# A Nanobody Against a Mixed Polar and Nonpolar Site on a DUF177 Protein

A surface that mixes charged and nonpolar groups poses a double problem: a binder must cover the nonpolar ones while compensating any charge it deprives of water. Such a site lay on this target, a DUF177 domain-containing protein from Verrucomicrobiota.

Target sequence: MKKHLVIDLASLPEEGKSFAGELSQEIFDLPEGDAQPVGPLVYDLWVQRFSSELLLTGTLSAPFEFTCVRTLHPFVQTIHLEGAAVSVEIGREGELDVTEGLREEVLINFPVDPRCEEGDVPQKCEIDSRYLSVDKVPEDGLPTPPRAGSDDRWSALDKLKDQKDQL

Starting nanobody: QVQLQESGGGLVQAGGSLRLSCAGSGRGFEYYDLAWFRQAPGKEREFVSSITAIDGVTVYRDSVKGRFTIARDNAANAVYLQMNSLKPEDTAVYYCAALLERIERVYWGQGTQVTVSS

Folding the sequences together gives this model.
Amino acid sequence: MKKHLVIDLASLPEEGKSFAGELSQEIFDLPEGDAQPVGPLVYDLWVQRFSSELLLTGTLSAPFEFTCVRTLHPFVQTIHLEGAAVSVEIGREGELDVTEGLREEVLINFPVDPRCEEGDVPQKCEIDSRYLSVDKVPEDGLPTPPRAGSDDRWSALDKLKDQKDQL
Amino acid sequence: QVQLQESGGGLVQAGGSLRLSCAGSGRGFEYYDLAWFRQAPGKEREFVSSITAIDGVTVYRDSVKGRFTIARDNAANAVYLQMNSLKPEDTAVYYCAALLERIERVYWGQGTQVTVSS
């Protein structure tokens, strides 16, 4: 898996160009006590030269393991930016490495106080919360988990099989 | 990034058994849904079995149900496929796959050959 997204300026059309792919989770290189990536940075960007900068707009998505501030248990939350906008200054060279700009954009969007209720698998948060002696989150709100997991998973596997022929 | 490496394939007589292993690497393997696929020569890759990350729910292709068992071991970063009562039509390259649903990306191993002779 690649660790750099490098844009060749000479081959970049004036109107811009689409770039989609992944960057290795190693690009985040976070201290051991911090959140840690559990998958790659997935990007789908329109890249266009604007003045002395490259402007990259589109989506960025990367999953991280956080520690919940309330339960102190680990959980996964995907940081997903639907309207990312990243600017990288163009230097003297004919190509530009935009990796650090993408990394920083994801990091600046981390939750300040990570809470497992907002994570990818809130069902686990409900389990982890059972030992707390606070006024409980209403239990009737819990049925969300069964409808979130299985159908999406099956659709992804079916679509992959149907669309790609040989992934 | 998760990386996957299959092992345990080989030649076996019809009616025999094999156990495939898939070793995962990278942080967060326990958060991935896992599956086995297979591809016979000249045919499309097809689903064999899957196991979810959240609650360990398993699914099997009808033609292998009752003969194959998928299991995961998160402590070992591994998923297994126990294949019993093997038939010649089970001959294929078997692939391990890992999925994080929220990013909708599937990661594949390199494959391991299983050959079932009469």
């Amino acid at each position: 898996m690649k660790k750099h997204l490098v844009i060749d300026l000479a081959s970049l059309p004036e109107e811009g160009k689409s770039f989609a792919g992944e960057l290795s989770q190693e690009i985040f290189d976070l201290p051991e006590g911090d959140a840690q990536p559990v998958g790659p940075l997935v990007y789908d960007l329109w890249v266009q030269r604007f003045s002395s900068e490259l402007l990259l707009t589109g989506t960025l998505s990367a999953p991280f393991e956080f520690t919940c501030v309330r339960t102190l248990h680990p959980f996964v939350q995907t940081i997903h930016l639907e309207g990312a906008a990243v600017s990288v200054e163009i230097g003297r060279e004919g190509e530009l490495d935009v990796t650090e700009g993408l990394r920083e954009e994801v990091l600046i969007n981390f939750p300040v106080d990570p809470r497992c209720e907002e994570g990818d698998v809130p069902q686990k948060c409900e389990i982890d919360s059972r030992y707390l002696s606070v006024d409980k989150v209403p239990e009737d709100g819990l049925p969300t988990p069964p409808r979130a997991g299985s159908d999406d998973r099956w659709s992804a596997l079916d679509k992959l099989k149907d669309q790609k022929d040989q992934l | 990034q998760v990386q996957l490496q299959e092992s345990g394939g080989g030649l076996v007589q019809a009616g025999g058994s094999l156990r495939l292993s898939c070793a995962g690497s990278g942080r967060g393997f326990e958060y991935y849904d896992l599956a086995w696929f297979r591809q016979a020569p000249g045919k499309e890759r097809e689903f064999v079995s899957s196991i979810t990350a959240i609650d360990g729910v398993t699914v099997y292709r009808d033609s292998v149900k009752g003969r194959f068992t998928i299991a995961r071991d998160n402590a070992a970063n591994a998923v297994y496929l126990q294949m019993n009562s093997l038939k010649p039509e089970d001959t294929a390259v078997y692939y391990c796959a890992a999925l994080l649903e929220r990013i909708e990306r599937v990661y594949w191993g390199q494959g391991t050959q299983v050959t079932v002779s009469s």

Numbering runs sequentially along each chain, not by an antibody scheme. All structures and binding effects came from structure prediction, so they were plausible estimates rather than measurements. Each candidate was made by mutating the incumbent, the best nanobody so far.

## The CDR2 edge

The first candidate, V57->N, replaced a valine that had no lasting contact with the target. In predicted binding, the variant was improved, and it became the incumbent. N57 found no regular partner either, but elsewhere binder A97 and L99 reached target W154 and R153, respectively, while binder I103 traded target P40 for S61 and binder W108 left target L167. The benefit was presumably indirect.

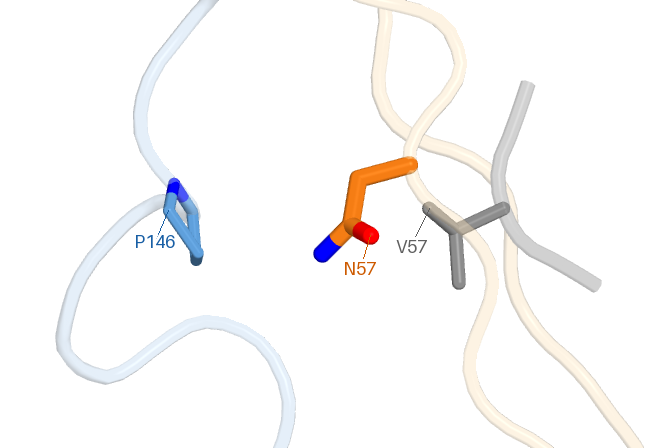
V57->N near target P146, with the old side chain gray, the new one orange and the target blue. Only one of the repeated predictions is pictured each time, with dashes for its possible hydrogen bonds; only those that persist from model to model count as bonds in the text.

D55->G removed an aspartate that only grazed target T144. Scoring suggested poorer binding, and the incumbent stayed. The complex could not be modelled with confidence. Glycine widens backbone freedom and may have loosened the loop.

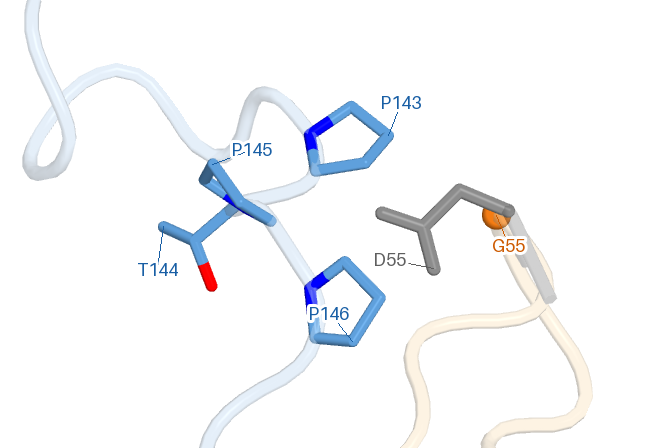
D55->G beside target P143, T144, P145 and P146.

D55->A/V59->N changed the same aspartate along with a valine resting against target D151. Put simply, the pair was predicted to make the nanobody stick less tightly, and it was dropped. In a shifted pose, A55 had no stable partner, N59 merely brushed target G149, and binder I54 and Y107 lost target V121 and E22, respectively. Either mutation could have been responsible.

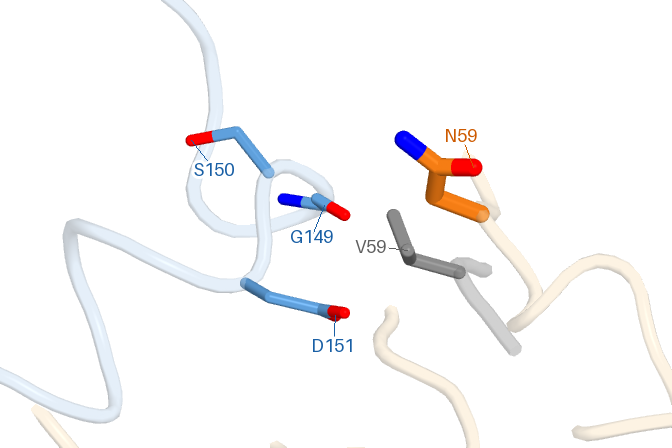
V59->N with target G149, S150 and D151.

## CDR3 opposite target E22

R105->Y replaced an arginine that lay against target E22 and formed salt bridges with both it and target D165. The model indicated a stronger interface, and the mutation was carried forward. Y105 packed against target M1, E22 and P40, and as the pose moved, binder Y31 exchanged target V38 for F75 and V121. An aromatic ring against methionine and proline probably offered more than the ion pairs, which compete with water.

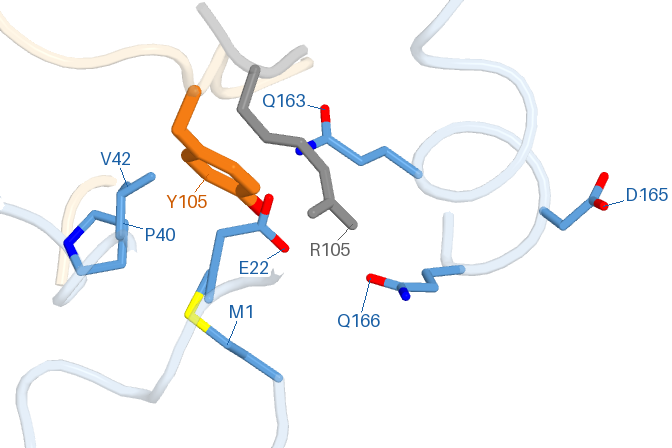
R105->Y among target M1, E22, P40 and D165.

## CDR2 and the face toward target W154

D55->G was tried again on the new incumbent, where the aspartate had no persistent target contact. The computed call was far worse, and D55 remained. Again no reliable pose emerged. Contacts did not explain the loss, but a role in shaping CDR2 would fit both glycine results and the alanine-containing pair.

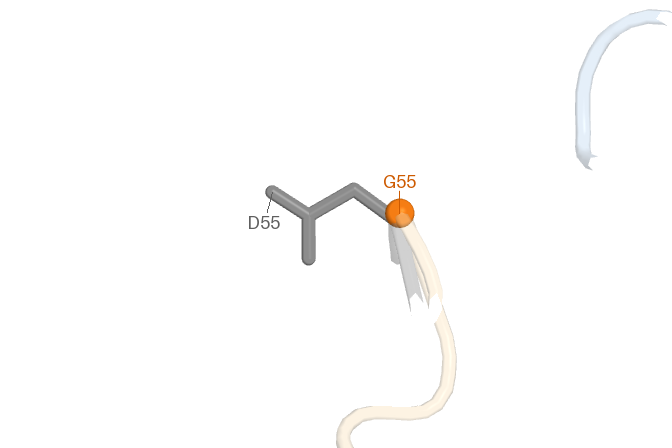
D55->G laid onto the earlier design's pose, with no target residue near enough to draw.

I51->K/A97->L altered a CDR2 isoleucine without a regular target partner and a CDR3 alanine touching target W154. Predicted binding was impaired, and neither mutation was kept. L97 still met target W154, and K51 engaged nothing consistently. Binder N57 gained target R147, while binder Y107 lost target P40. Lysine may have disturbed the nanobody's own packing, or leucine may have crowded the tryptophan.

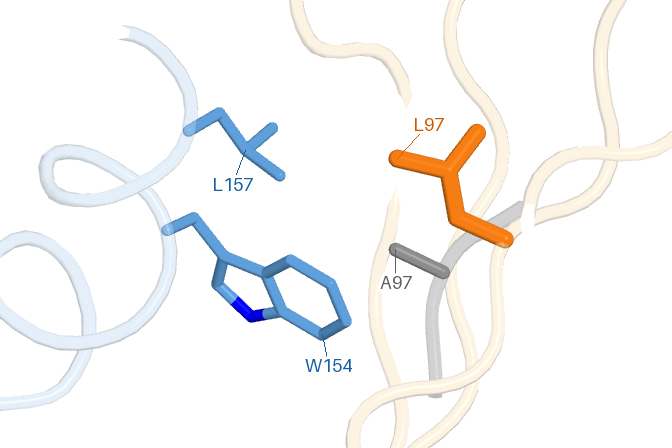
A97->L facing target W154 and L157.

L34->S/V59->Q changed a CDR1 leucine at the fringe of target W154 and the valine against target D151. Scoring suggested better binding, making this the incumbent. S34 remained marginal, whereas Q59 lay along target S150 and D151, a polar patch plausibly suited to a long amide side chain.

The pose also shifted: binder Y31 hydrogen-bonded to target E65, and binder Y32 and F47 met target V38 and W154, respectively. Binder Y31 lost target V121 and K124, and binder A97 lost target W154. Neither mutation could be credited alone.

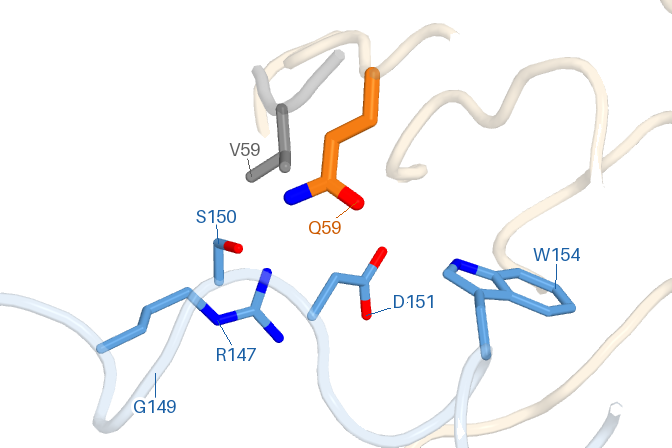
V59->Q near target S150, D151 and W154.

T52->D put a carboxylate in place of a threonine that skimmed target R147. The nanobody was expected to stick about as before, so the incumbent stood. D52 formed no lasting contact, and binder Q1 lost its hydrogen bond to target S24. A nearby opposite charge apparently did not guarantee a salt bridge.

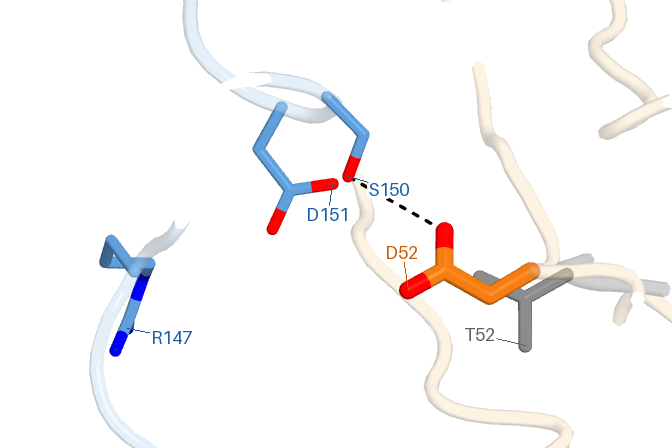
T52->D with target R147, S150 and D151.

S50->V enlarged a CDR2 serine lying against target W154. The model indicated a weaker interface, and serine was retained. V50 still touched the tryptophan, but the pose moved and binder A35 and F37 lost it. Binder Q59 gained it, and binder F47 and L99 reached target L157. The branched valine may have pushed the indole out of a better seat.

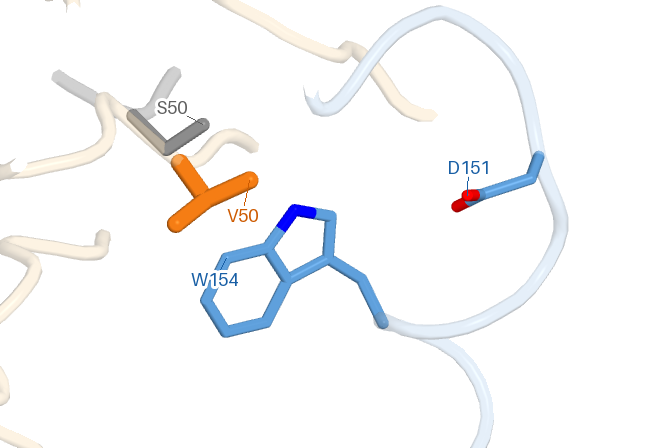
S50->V beside target D151 and W154.

## Loop contacts across the site

Y31->E/I54->V replaced a CDR1 tyrosine that hydrogen-bonded to target E65 and lay on target V76, plus an isoleucine touching target V121 and K124. The prediction came out far worse, and the pair was discarded. No trustworthy pose remained. Losing the ring and placing a carboxylate by target E65 was a likely cause, though the shorter valine may have contributed.

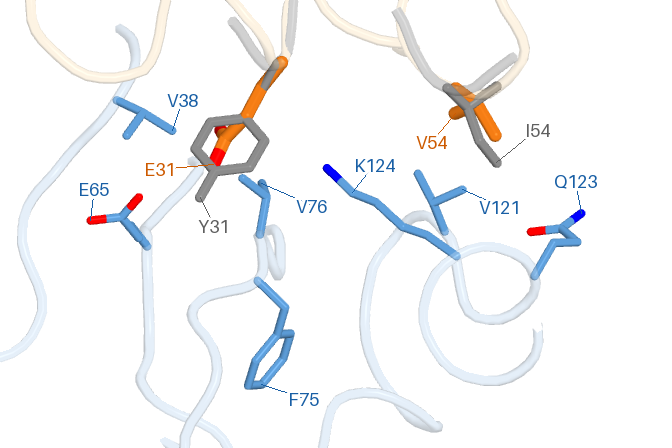
Y31->E/I54->V laid onto the earlier pose, near target E65, V76, V121 and K124.

R102->P/Y105->R changed an arginine resting on target T78 and D120, and the tyrosine covering target M1, E22 and P40. In computed binding, the variant was severely impaired and went no further. Its placement was too uncertain to read contacts. Reverting position 105 undid an earlier gain, and proline may also have distorted CDR3.

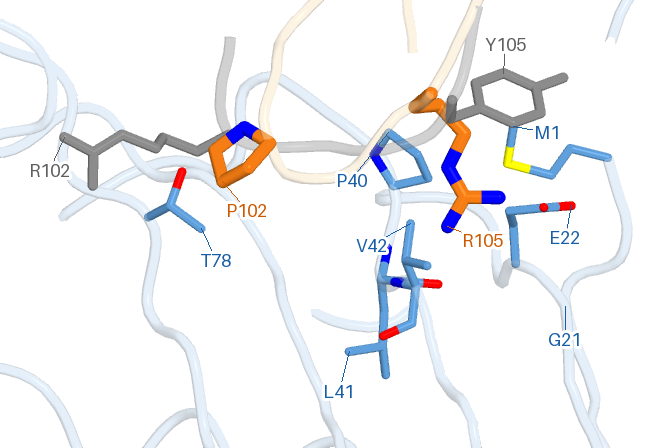
R102->P/Y105->R laid onto the earlier pose, near target M1, E22, P40 and T78.

Q59->K placed a cation where glutamine touched target S150 and D151. Scoring suggested essentially unchanged binding, and Q59 stayed. K59 formed a salt bridge with target D151 but no longer lay against S150. The cost of desolvating the charges may have offset their attraction.

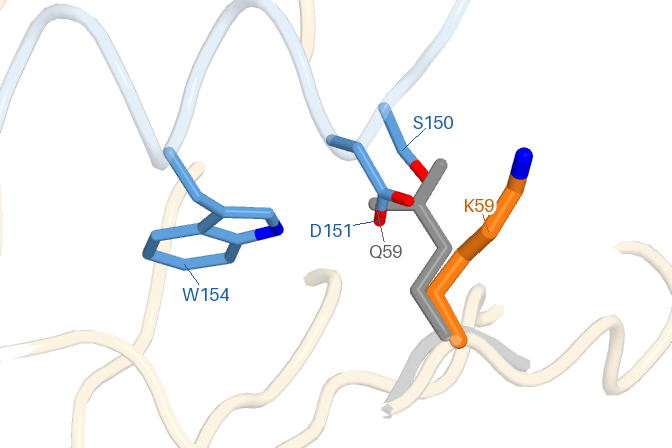
Q59->K opposite target S150, D151 and W154.

I103->L moved the branch point of a side chain nestled against target P40, S61, A62 and P63. In short, the nanobody was predicted to hold on much as before, and isoleucine remained. Leucine exchanged target A62 for V42 and kept the other partners, suggesting that this largely nonpolar patch accepted either shape.

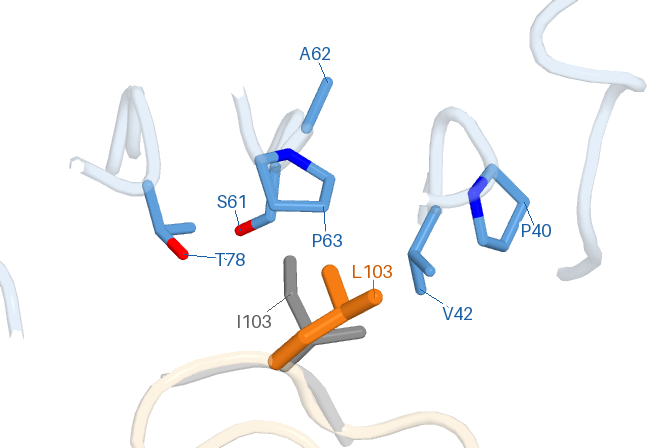
I103->L among target P40, V42, S61, A62 and P63.

## CDR1 and CDR3 around target R153 and D120

D33->E/R102->K preserved the charges of an aspartate paired with target R153 and the arginine on target T78 and D120. The model left the interface about as strong, and the incumbent held. E33 kept the salt bridge and added hydrogen bonds to target S150 and W154, while K102 kept the arginine's partners. The new bonds may simply have replaced bonds to water, or the mutations may have offset each other.

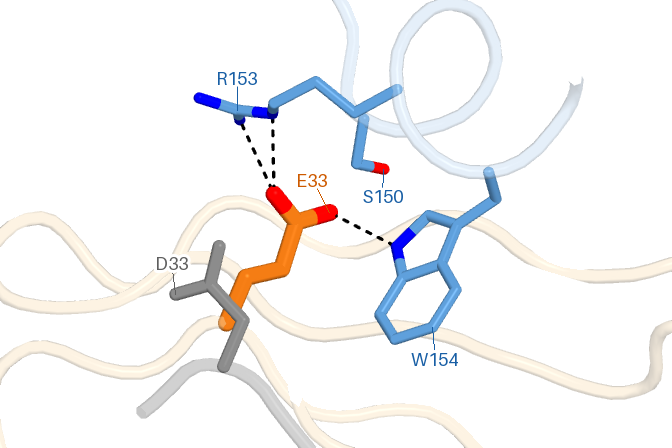
D33->E with target S150, R153 and W154.

R102->W substituted an indole for that arginine beside target T78 and D120. The computed verdict was worse, and the mutation was set aside. W102 touched the same residues, and binder W108 gained target L157, so the contacts gave no clear explanation. A bulky, rigid ring perhaps suited this polar spot poorly.

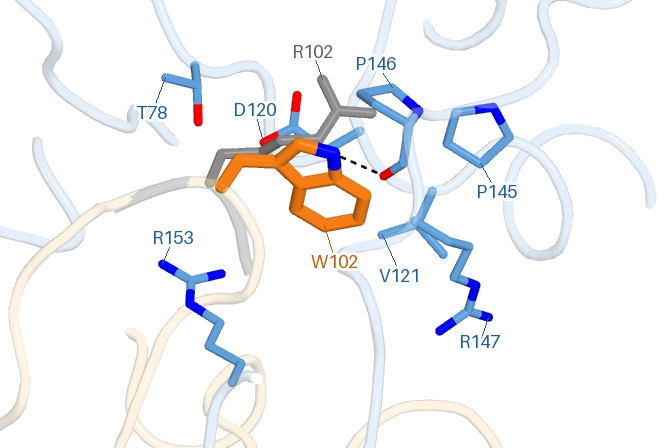
R102->W near target T78, D120, V121 and R153.

T52->D/E101->V/R102->G changed the threonine skimming target R147, a glutamate lying against target R153, and the arginine on target T78 and D120. Predicted binding was improved, and the candidate became the incumbent. D52 now formed a salt bridge with target R147. V101 and G102 touched the target only lightly, binder R27 lost target V38 and its bridge to target E65, and binder I103 left target S61.

Because T52->D alone had made little difference, the gain seemed to require at least one CDR3 mutation. Removing the arginine's bulk and charge may have let target R147 approach binder D52.

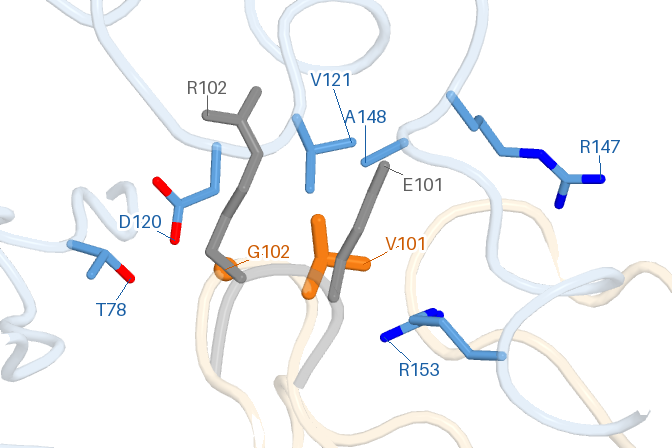
E101->V/R102->G near target T78, D120, R147 and R153.

## The assembled interface

That candidate was the best overall, with predicted binding far better than the start. It carried L34->S/T52->D/V57->N/V59->Q/E101->V/R102->G/R105->Y.

Final nanobody: QVQLQESGGGLVQAGGSLRLSCAGSGRGFEYYDSAWFRQAPGKEREFVSSIDAIDGNTQYRDSVKGRFTIARDNAANAVYLQMNSLKPEDTAVYYCAALLVGIEYVYWGQGTQVTVSS

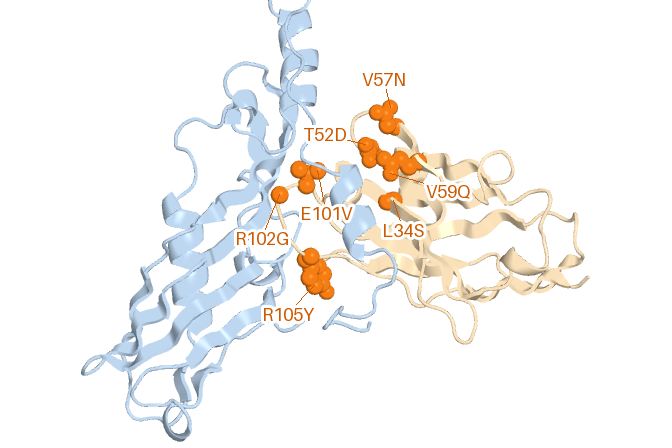
The whole final complex, with the target pale blue, the binder pale orange and side chains that differ from the start as orange spheres.

The predictions favored aromatic and aliphatic cover for the target's nonpolar patches. Target W154 was surrounded by binder A35, F37, F47, S50 and L99, with serine preferred to valine at 50. The patch around target M1, P40 and P63 took tyrosines at binder 105 and 107, and isoleucine or leucine at 103. Binder Y31 supplied both a ring for target V76 and a hydrogen bond for target E65.

The favored polar arrangement set binder D33 and D52 against target R153 and R147, respectively, with glutamine or lysine at binder 59 facing target D151. D52 found its partner only alongside binder V101 and G102. Binder D55 and N57 were preferred despite little direct contact.

The predictions disfavored glycine at binder 55 and tryptophan at 102. On the weaker evidence of paired mutations, they also argued against an acid at 31, lysine at 51, leucine at 97 and proline at 102. Extra salt bridges or hydrogen bonds alone did not ensure better modelled binding.